Engineer: The target is a bacterial DUF2283 domain-containing protein: MRISYDSGVDALYIRLLDGEYQCRTLRLTDEISLNIGPGEELVGIEVLDAKAVFGKTVIAERGGRGAAAVELAHQIVADARRNNL

The starting binder is a nanobody, numbered sequentially along its chain: QVQLVESGGGLVQAGGSLRLSCAASGSIDNFYAQGWYRQAPGKQRELVAAILSSGALIYADSVKGRFTLSRDNAKNTVYLQMNSLKPEDTAVYYCNVLKTILYWGQGTQVTVSS

Predicted complex (target, then binder):
């Protein structure tokens, strides 16, 4: 698992699979998008407003849809760490 | 492998209701989310609703207040209750399971006549 952060736009990219993939984007919310490989692999997750997701920012102010998408991102990252991805 | 069996699509008049079902079987352990996407002719496939393994829900803005997603954990089945249907809701509806691989159903047609 590789994590890159763009401080200029507060965007986080979480890459779960190494290698070159021609990905398509599957948008879940305004903040969370999935990058899907040609074999339907979950290759990466793009997170906008990343400080709110992983910082001290009050997540409850994001509303229900945003909170669920943040929960999904956290679950996937935690699973990747357990599996040394 | 995950296998998805969709049902409940069809033709309905505007203002009517439909209930879609999607039964998941196979290696469903450790899924992240289940839900529904839809694709109208000439458009990209878009999220309609998803439920996380925790029970948390995501809805597209266009369906909030009209559609309700629920999950029967014992059957690994999700249901999409679609009320107050509009012609704009006409699409092929695809069941989806998100794990390390995305799994899709074959699609079920929903047609809303005016």
């Amino acid at each position: 698992m590789r994590i890159s952060y763009d401080s200029g736009v507060d965007a986080l990219y979480i890459r779960l699979l190494d290698g070159e993939y021609q990905c398509r984007t599957l948008r879940l919310t305004d903040e969370i998008s999935l990058n899907i490989g040609p074999g339907e692999e979950l290759v990466g997750i793009e997170v906008l407003d990343a400080k709110a997701v992983f910082g001290k920012t009050v997540i409850a102010e994001r509303g229900g849809r945003g909170a669920a998408a943040v929960e999904l991102a956290h679950q996937i990252v935690a699973d990747a760490r357990r599996n040394n991805l | 492998q995950v296998q998805l069996v969709e049902s409940g699509g069809g033709l309905v008049q505007a203002g009517g209701s439909l209930r879609l079902s999607c039964a998941a079987s196979g290696s469903i352990d450790n899924f992240y989310a289940q839900g529904w996407y839809r694709q109208a002719p000439g458009k990209q496939r878009e999220l309609v609703a998803a439920i996380l393994s925790s029970g948390a829900l995501i809805y597209a803005d266009s369906v909030k207040g009209r559609f309700t997603l629920s999950r029967d954990n014992a059957k690994n089945t999700v249901y999409l209750q679609m009320n107050s249907l509009k012609p704009e809701d006409t699409a092929v509806y695809y069941c989806n399971v998100l794990k390390t691989i995305l799994y899709w159903g074959q699609g079920t047609q929903v047609t809303v006549s005016s």

Where do they meet?

Analyst: The site spans a target helix bearing Arg65, Ala68, Glu71, Leu72, Gln75 and Asp79, strands bearing Leu26, Leu34 and Ile36, and loop residues including Leu28 and Glu40 to Leu42. The binder's CDR1 and CDR2 mainly face the helix, while CDR3 lies along the strands and loop. All structures and binding outcomes here are computed, not measured.

Engineer: Take Leu52→Phe with Ser53→Glu in CDR2. Leu52 rests against the target's Ala68, Glu71 and Leu72, and Ser53 hydrogen-bonds to its Gln75.

Analyst: The modelled interface deteriorates sharply, leaving no reliable pose. The ring may crowd the helix, or the glutamate may repel the target's Glu71.

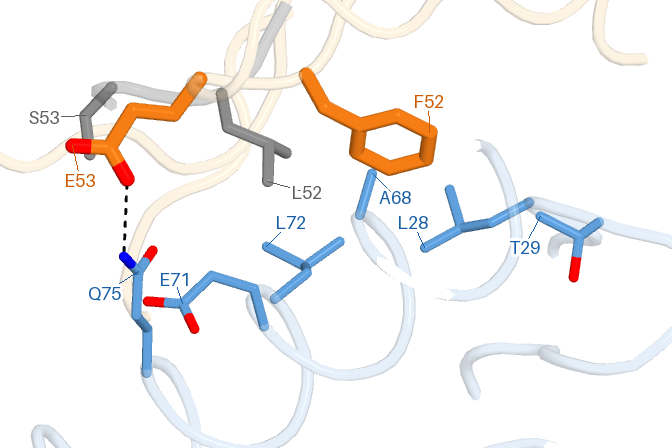
Leu52→Phe and Ser53→Glu near target Glu71, Leu72 and Gln75, with old side chains gray, new ones orange and target residues blue. These views use one predicted model apiece and draw its polar contacts as dashes; the text counts only contacts that most of the models share.

Engineer: What about Tyr32→Arg with Ser54→Ile? Tyr32 in CDR1 contacts the target's Leu42, Gln75, Ile76 and Asp79, hydrogen-bonding to the last. Ser54 hydrogen-bonds to target Glu71.

Analyst: This is predicted to impair binding severely, and the binder has no convincing placement. Arginine might pair with aspartate but lacks the ring's flat surface, and isoleucine has no hydroxyl. Either loss could matter.

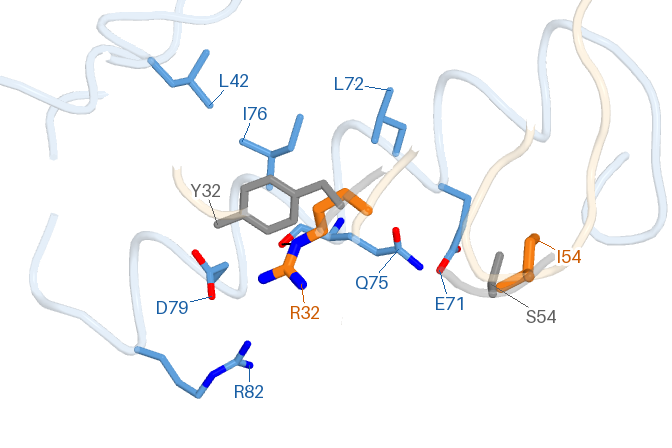
Tyr32→Arg and Ser54→Ile near target Leu42, Glu71, Ile76 and Asp79.

Engineer: And Leu52→Arg with Thr100→Ile? Leu52 sits on the helix, and Thr100 in CDR3 makes a backbone-to-backbone hydrogen bond with target Leu42.

Analyst: The variant is far inferior by the score, with no dependable pose. Burying a charge beside target Leu72 could be costly, though the isoleucine may contribute.

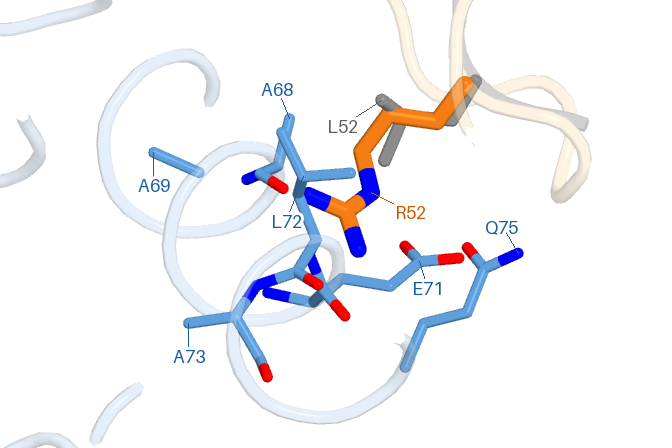
Leu52→Arg laid onto the earlier pose, near target Ala68, Glu71 and Leu72.

Engineer: Suppose Tyr32→Met and Leu52→Asn replace those two helix contacts.

Analyst: They are predicted to destabilize the complex greatly, and its geometry becomes uncertain. Methionine gives up the hydroxyl that bonds to target Asp79, and asparagine puts a polar amide on a largely nonpolar patch. Their effects can't be separated.

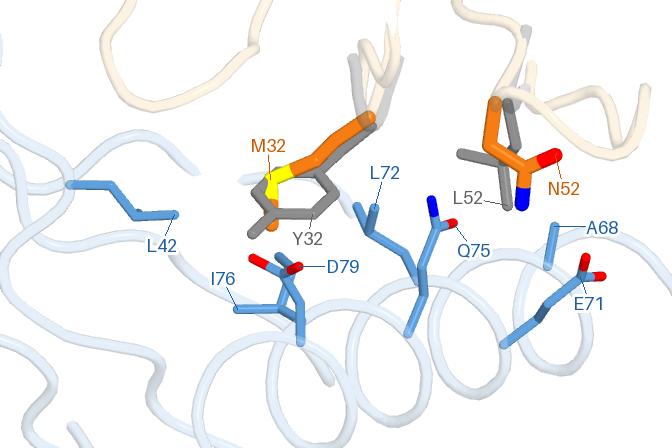
Tyr32→Met and Leu52→Asn laid onto the earlier pose, near target Leu72, Ile76 and Asp79.

Engineer: How about Ser53→Pro with Tyr59→Phe? Ser53 has its bond to target Gln75, while Tyr59 only grazes target Arg65.

Analyst: Predicted binding is essentially unchanged, so the starting binder remains the working design. Both new residues just brush the same partners, and binder Leu98 loses contact with target Leu72. The serine's hydrogen bond appears dispensable.

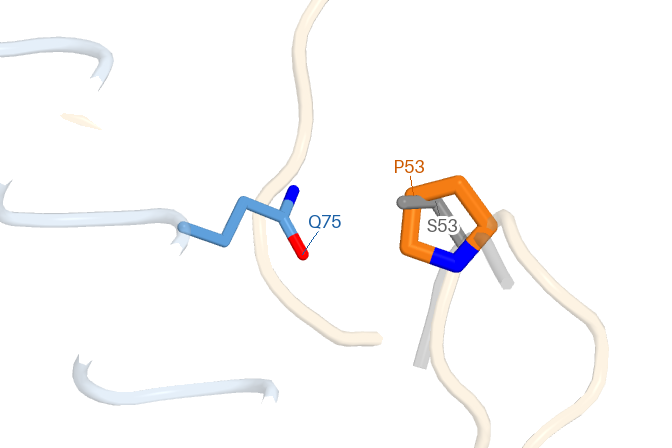
Ser53→Pro beside target Gln75.

Engineer: Consider Leu98→Pro alone. This CDR3 leucine touches the target's Leu34 and Leu72.

Analyst: The modelled interface deteriorates badly, and no trustworthy pose emerges. Proline removes a backbone NH and restricts the chain, which may distort CDR3.

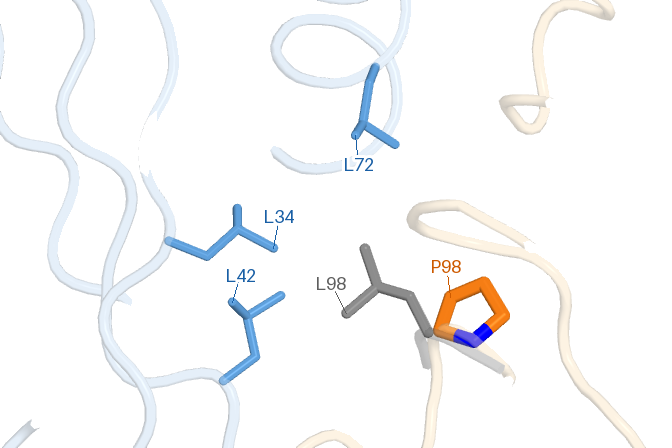
Leu98→Pro laid onto the earlier pose, near target Leu34, Leu42 and Leu72.

Engineer: What does Leu52→Tyr do by itself, where leucine meets the target's Ala68, Glu71 and Leu72?

Analyst: It is predicted to impair binding heavily, with no credible placement. Here position 52 alone is responsible. Together with the earlier pairs, that suggests a snug space suited to a medium-sized aliphatic side chain.

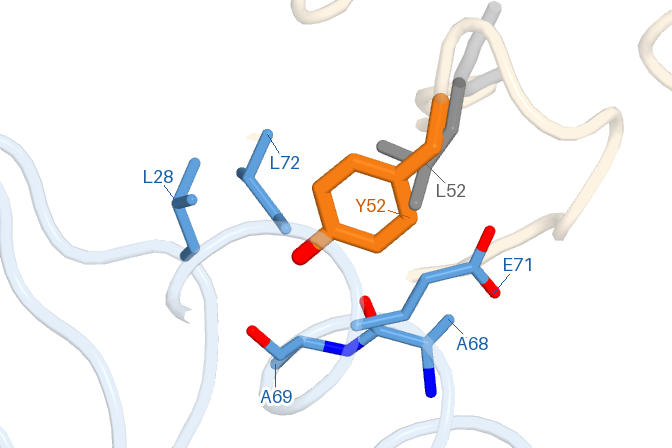
Leu52→Tyr laid onto the earlier pose, near target Ala68, Glu71 and Leu72.

Engineer: Take Leu57→Tyr with Ile101→Arg. Leu57 skims the target's Gly64 and Ala68, and Ile101 lies against its Glu40 and Glu41.

Analyst: This variant is plainly inferior by the score. Tyr57 finds no lasting contact, and Arg101 hydrogen-bonds to the backbone of target Gly39 instead of pairing with the glutamates. Binder Leu52 also loses target Glu71, and binder Leu98 loses target Leu72. The lost packing probably outweighs the new bond.

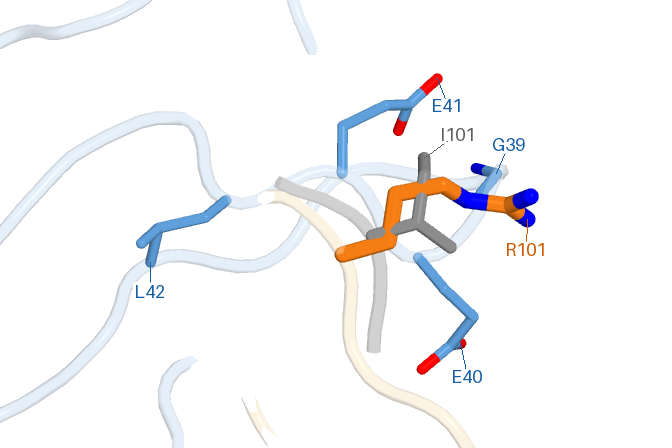
Ile101→Arg near target Gly39, Glu40 and Glu41.

Engineer: And Ala56→Ser? That CDR2 alanine makes only light contact with the target's Ala68 and Glu71.

Analyst: The modelled interface improves, and this becomes the working design. Ser56 hydrogen-bonds to target Glu71, as binder Ser54 does. A hydroxyl likely suits this spot because it reaches the carboxylate while adding little bulk.

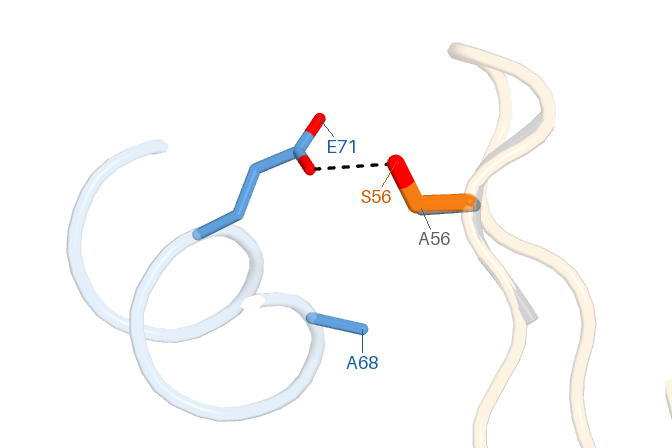
Ala56→Ser near target Ala68 and Glu71.

Engineer: On that background, what of Leu52→Phe with Ser53→Tyr? Leu52 now contacts the target's Glu71 and Leu72, and Ser53 bonds to its Gln75.

Analyst: The pair is predicted to destabilize the complex markedly, and the pose is unresolved. This fits crowding by a ring at 52, although Tyr53 adds bulk too.

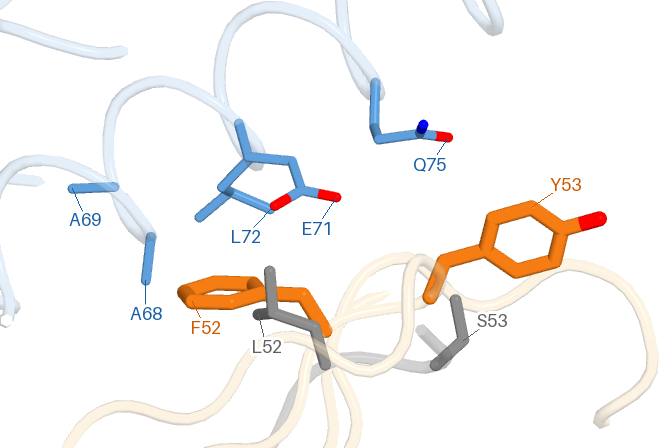
Leu52→Phe and Ser53→Tyr near target Glu71, Leu72 and Gln75.

Engineer: Consider Leu102→Tyr in CDR3. The leucine presses against target Ile36, and its backbone hydrogen-bonds to that of target Glu40.

Analyst: By the score it is far inferior, with no reliable placement. Tyrosine may be too large to settle against the target's strand while keeping the backbones aligned.

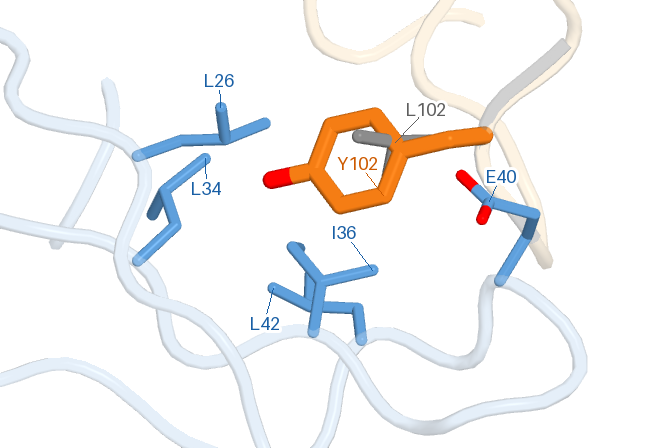
Leu102→Tyr laid onto the earlier pose, near target Leu26, Ile36 and Glu40.

Engineer: What about Ile58→Leu with Tyr59→Arg? Ile58 contacts the target's Arg65, Ala68 and Ala69, and Tyr59 grazes that arginine.

Analyst: They are predicted to improve binding, and both join the working design. Leu58 keeps the same partners and Arg59 still only brushes target Arg65, so the contacts don't explain the gain or show which mutation provides it.

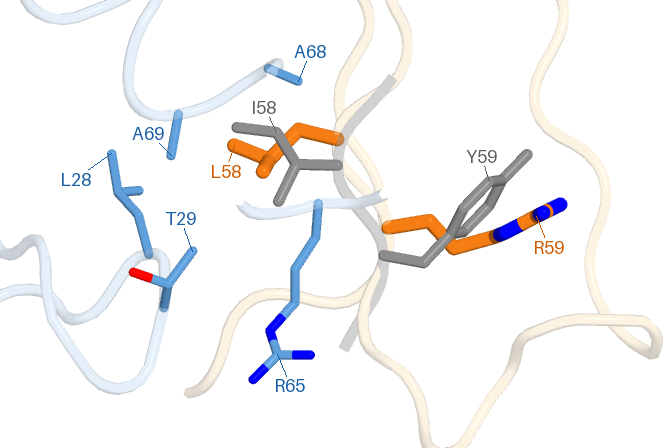
Ile58→Leu and Tyr59→Arg near target Arg65, Ala68 and Ala69.

Engineer: Now Leu58→Val with Leu102→Tyr. Leu58 has those helix contacts, and Leu102 touches the target's Ile36 and Leu42 while keeping its backbone bond.

Analyst: The modelled interface deteriorates drastically and has no settled pose. Tyr102 did as much alone, so this says little about valine at 58.

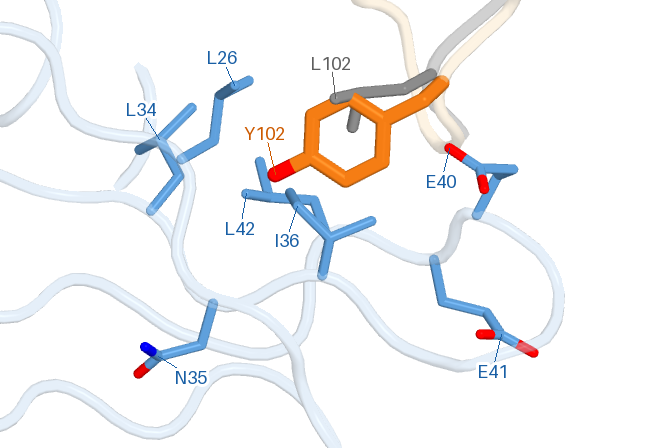
Leu102→Tyr laid onto the earlier pose, near target Ile36, Glu40 and Leu42.

Engineer: And Leu98→Val with Thr100→Ser? Leu98 meets the target's Leu34 and Leu72, and Thr100 pairs with the backbone of its Leu42.

Analyst: The modelled interface holds about level, and the working design stays as it is. Val98 only lightly touches the target's Leu34 and Leu42, while Ser100 keeps the backbone bond. Since less packing at 98 is tolerated, proline's effect probably came from the backbone.

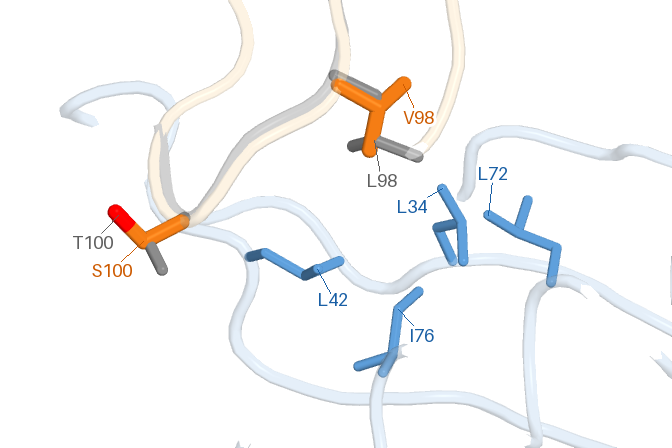
Leu98→Val and Thr100→Ser near target Leu34, Leu42 and Leu72.

Engineer: What happens with Leu102→Ser, at the position against the target's Ile36 and Leu42?

Analyst: It is predicted to impair binding severely, leaving the placement uncertain. Serine could in principle make the same backbone bond, so the side chain seems to matter. With tyrosine also disfavored, this spot apparently needs nonpolar bulk of about leucine's size.

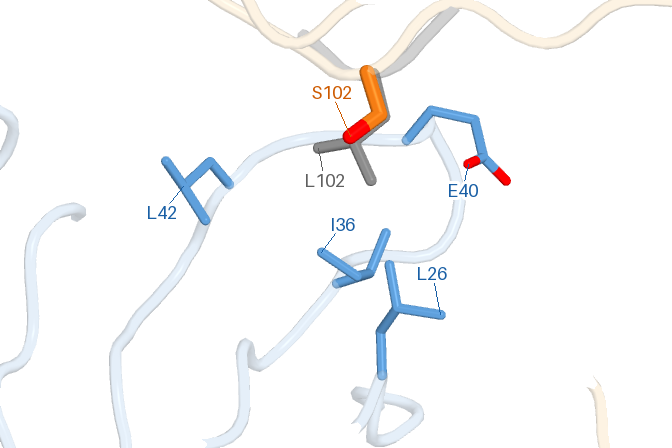
Leu102→Ser laid onto the earlier pose, near target Ile36, Glu40 and Leu42.

Engineer: Take Ala33→Met with Gln34→Arg in CDR1. Neither original residue has a consistent target contact.

Analyst: The pair is predicted to stabilize the complex and enters the working design. Met33 reaches the target's Leu28 and Leu72, while Arg34 makes no steady contact. Binder Tyr37 gains a hydrogen bond to the backbone of target Arg27, binder Leu52 regains target Ala68, and binder Leu98 loses target Leu72. Flexible, nonpolar methionine plausibly fills a gap between the leucines, but an indirect contribution from arginine remains possible.

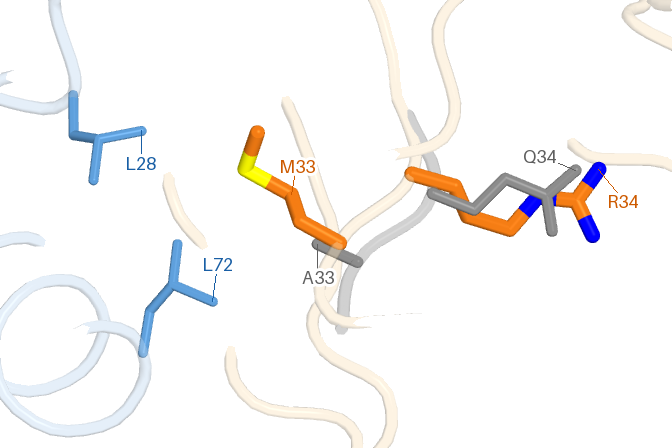
Ala33→Met and Gln34→Arg near target Leu28 and Leu72.

Engineer: Which design is best overall?

Analyst: The one carrying Ala33→Met, Gln34→Arg, Ala56→Ser, Ile58→Leu and Tyr59→Arg. It is far superior to the start by the score, with a confidently predicted interface: QVQLVESGGGLVQAGGSLRLSCAASGSIDNFYMRGWYRQAPGKQRELVAAILSSGSLLRADSVKGRFTLSRDNAKNTVYLQMNSLKPEDTAVYYCNVLKTILYWGQGTQVTVSS

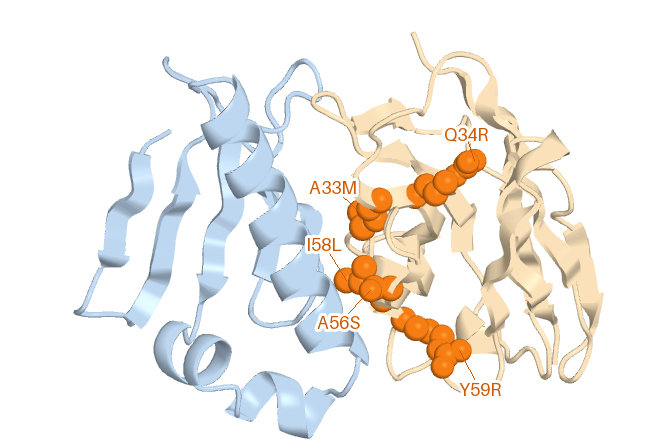
The whole final complex, with the target pale blue, the binder pale orange and side chains that differ from the start as orange spheres.

Engineer: So what does this target want from a binder?

Analyst: Along the target's helix, the predictions favor leucine at binder position 52, hydroxyls at 54 and 56 for target Glu71, and tyrosine at 32 for target Ile76 and Asp79, although 32 and 54 were changed only together with other residues. They also favor Met33 between the target's Leu28 and Leu72, accompanied by Arg34, and Leu58 against the helix, accompanied by Arg59.

On the strand and loop side, they favor backbone bonds from binder positions 100 and 102, leucine at 102, and probably isoleucine at 101. The binder's Tyr37 and Trp104 cover target Leu26. Positions 53, 98 and 100 allow some variation. The predictions argue against rings or polar groups at 52, tyrosine or serine at 102, and proline at 98, and suggest that acidic target residues nearby are not reason enough to add a positive charge.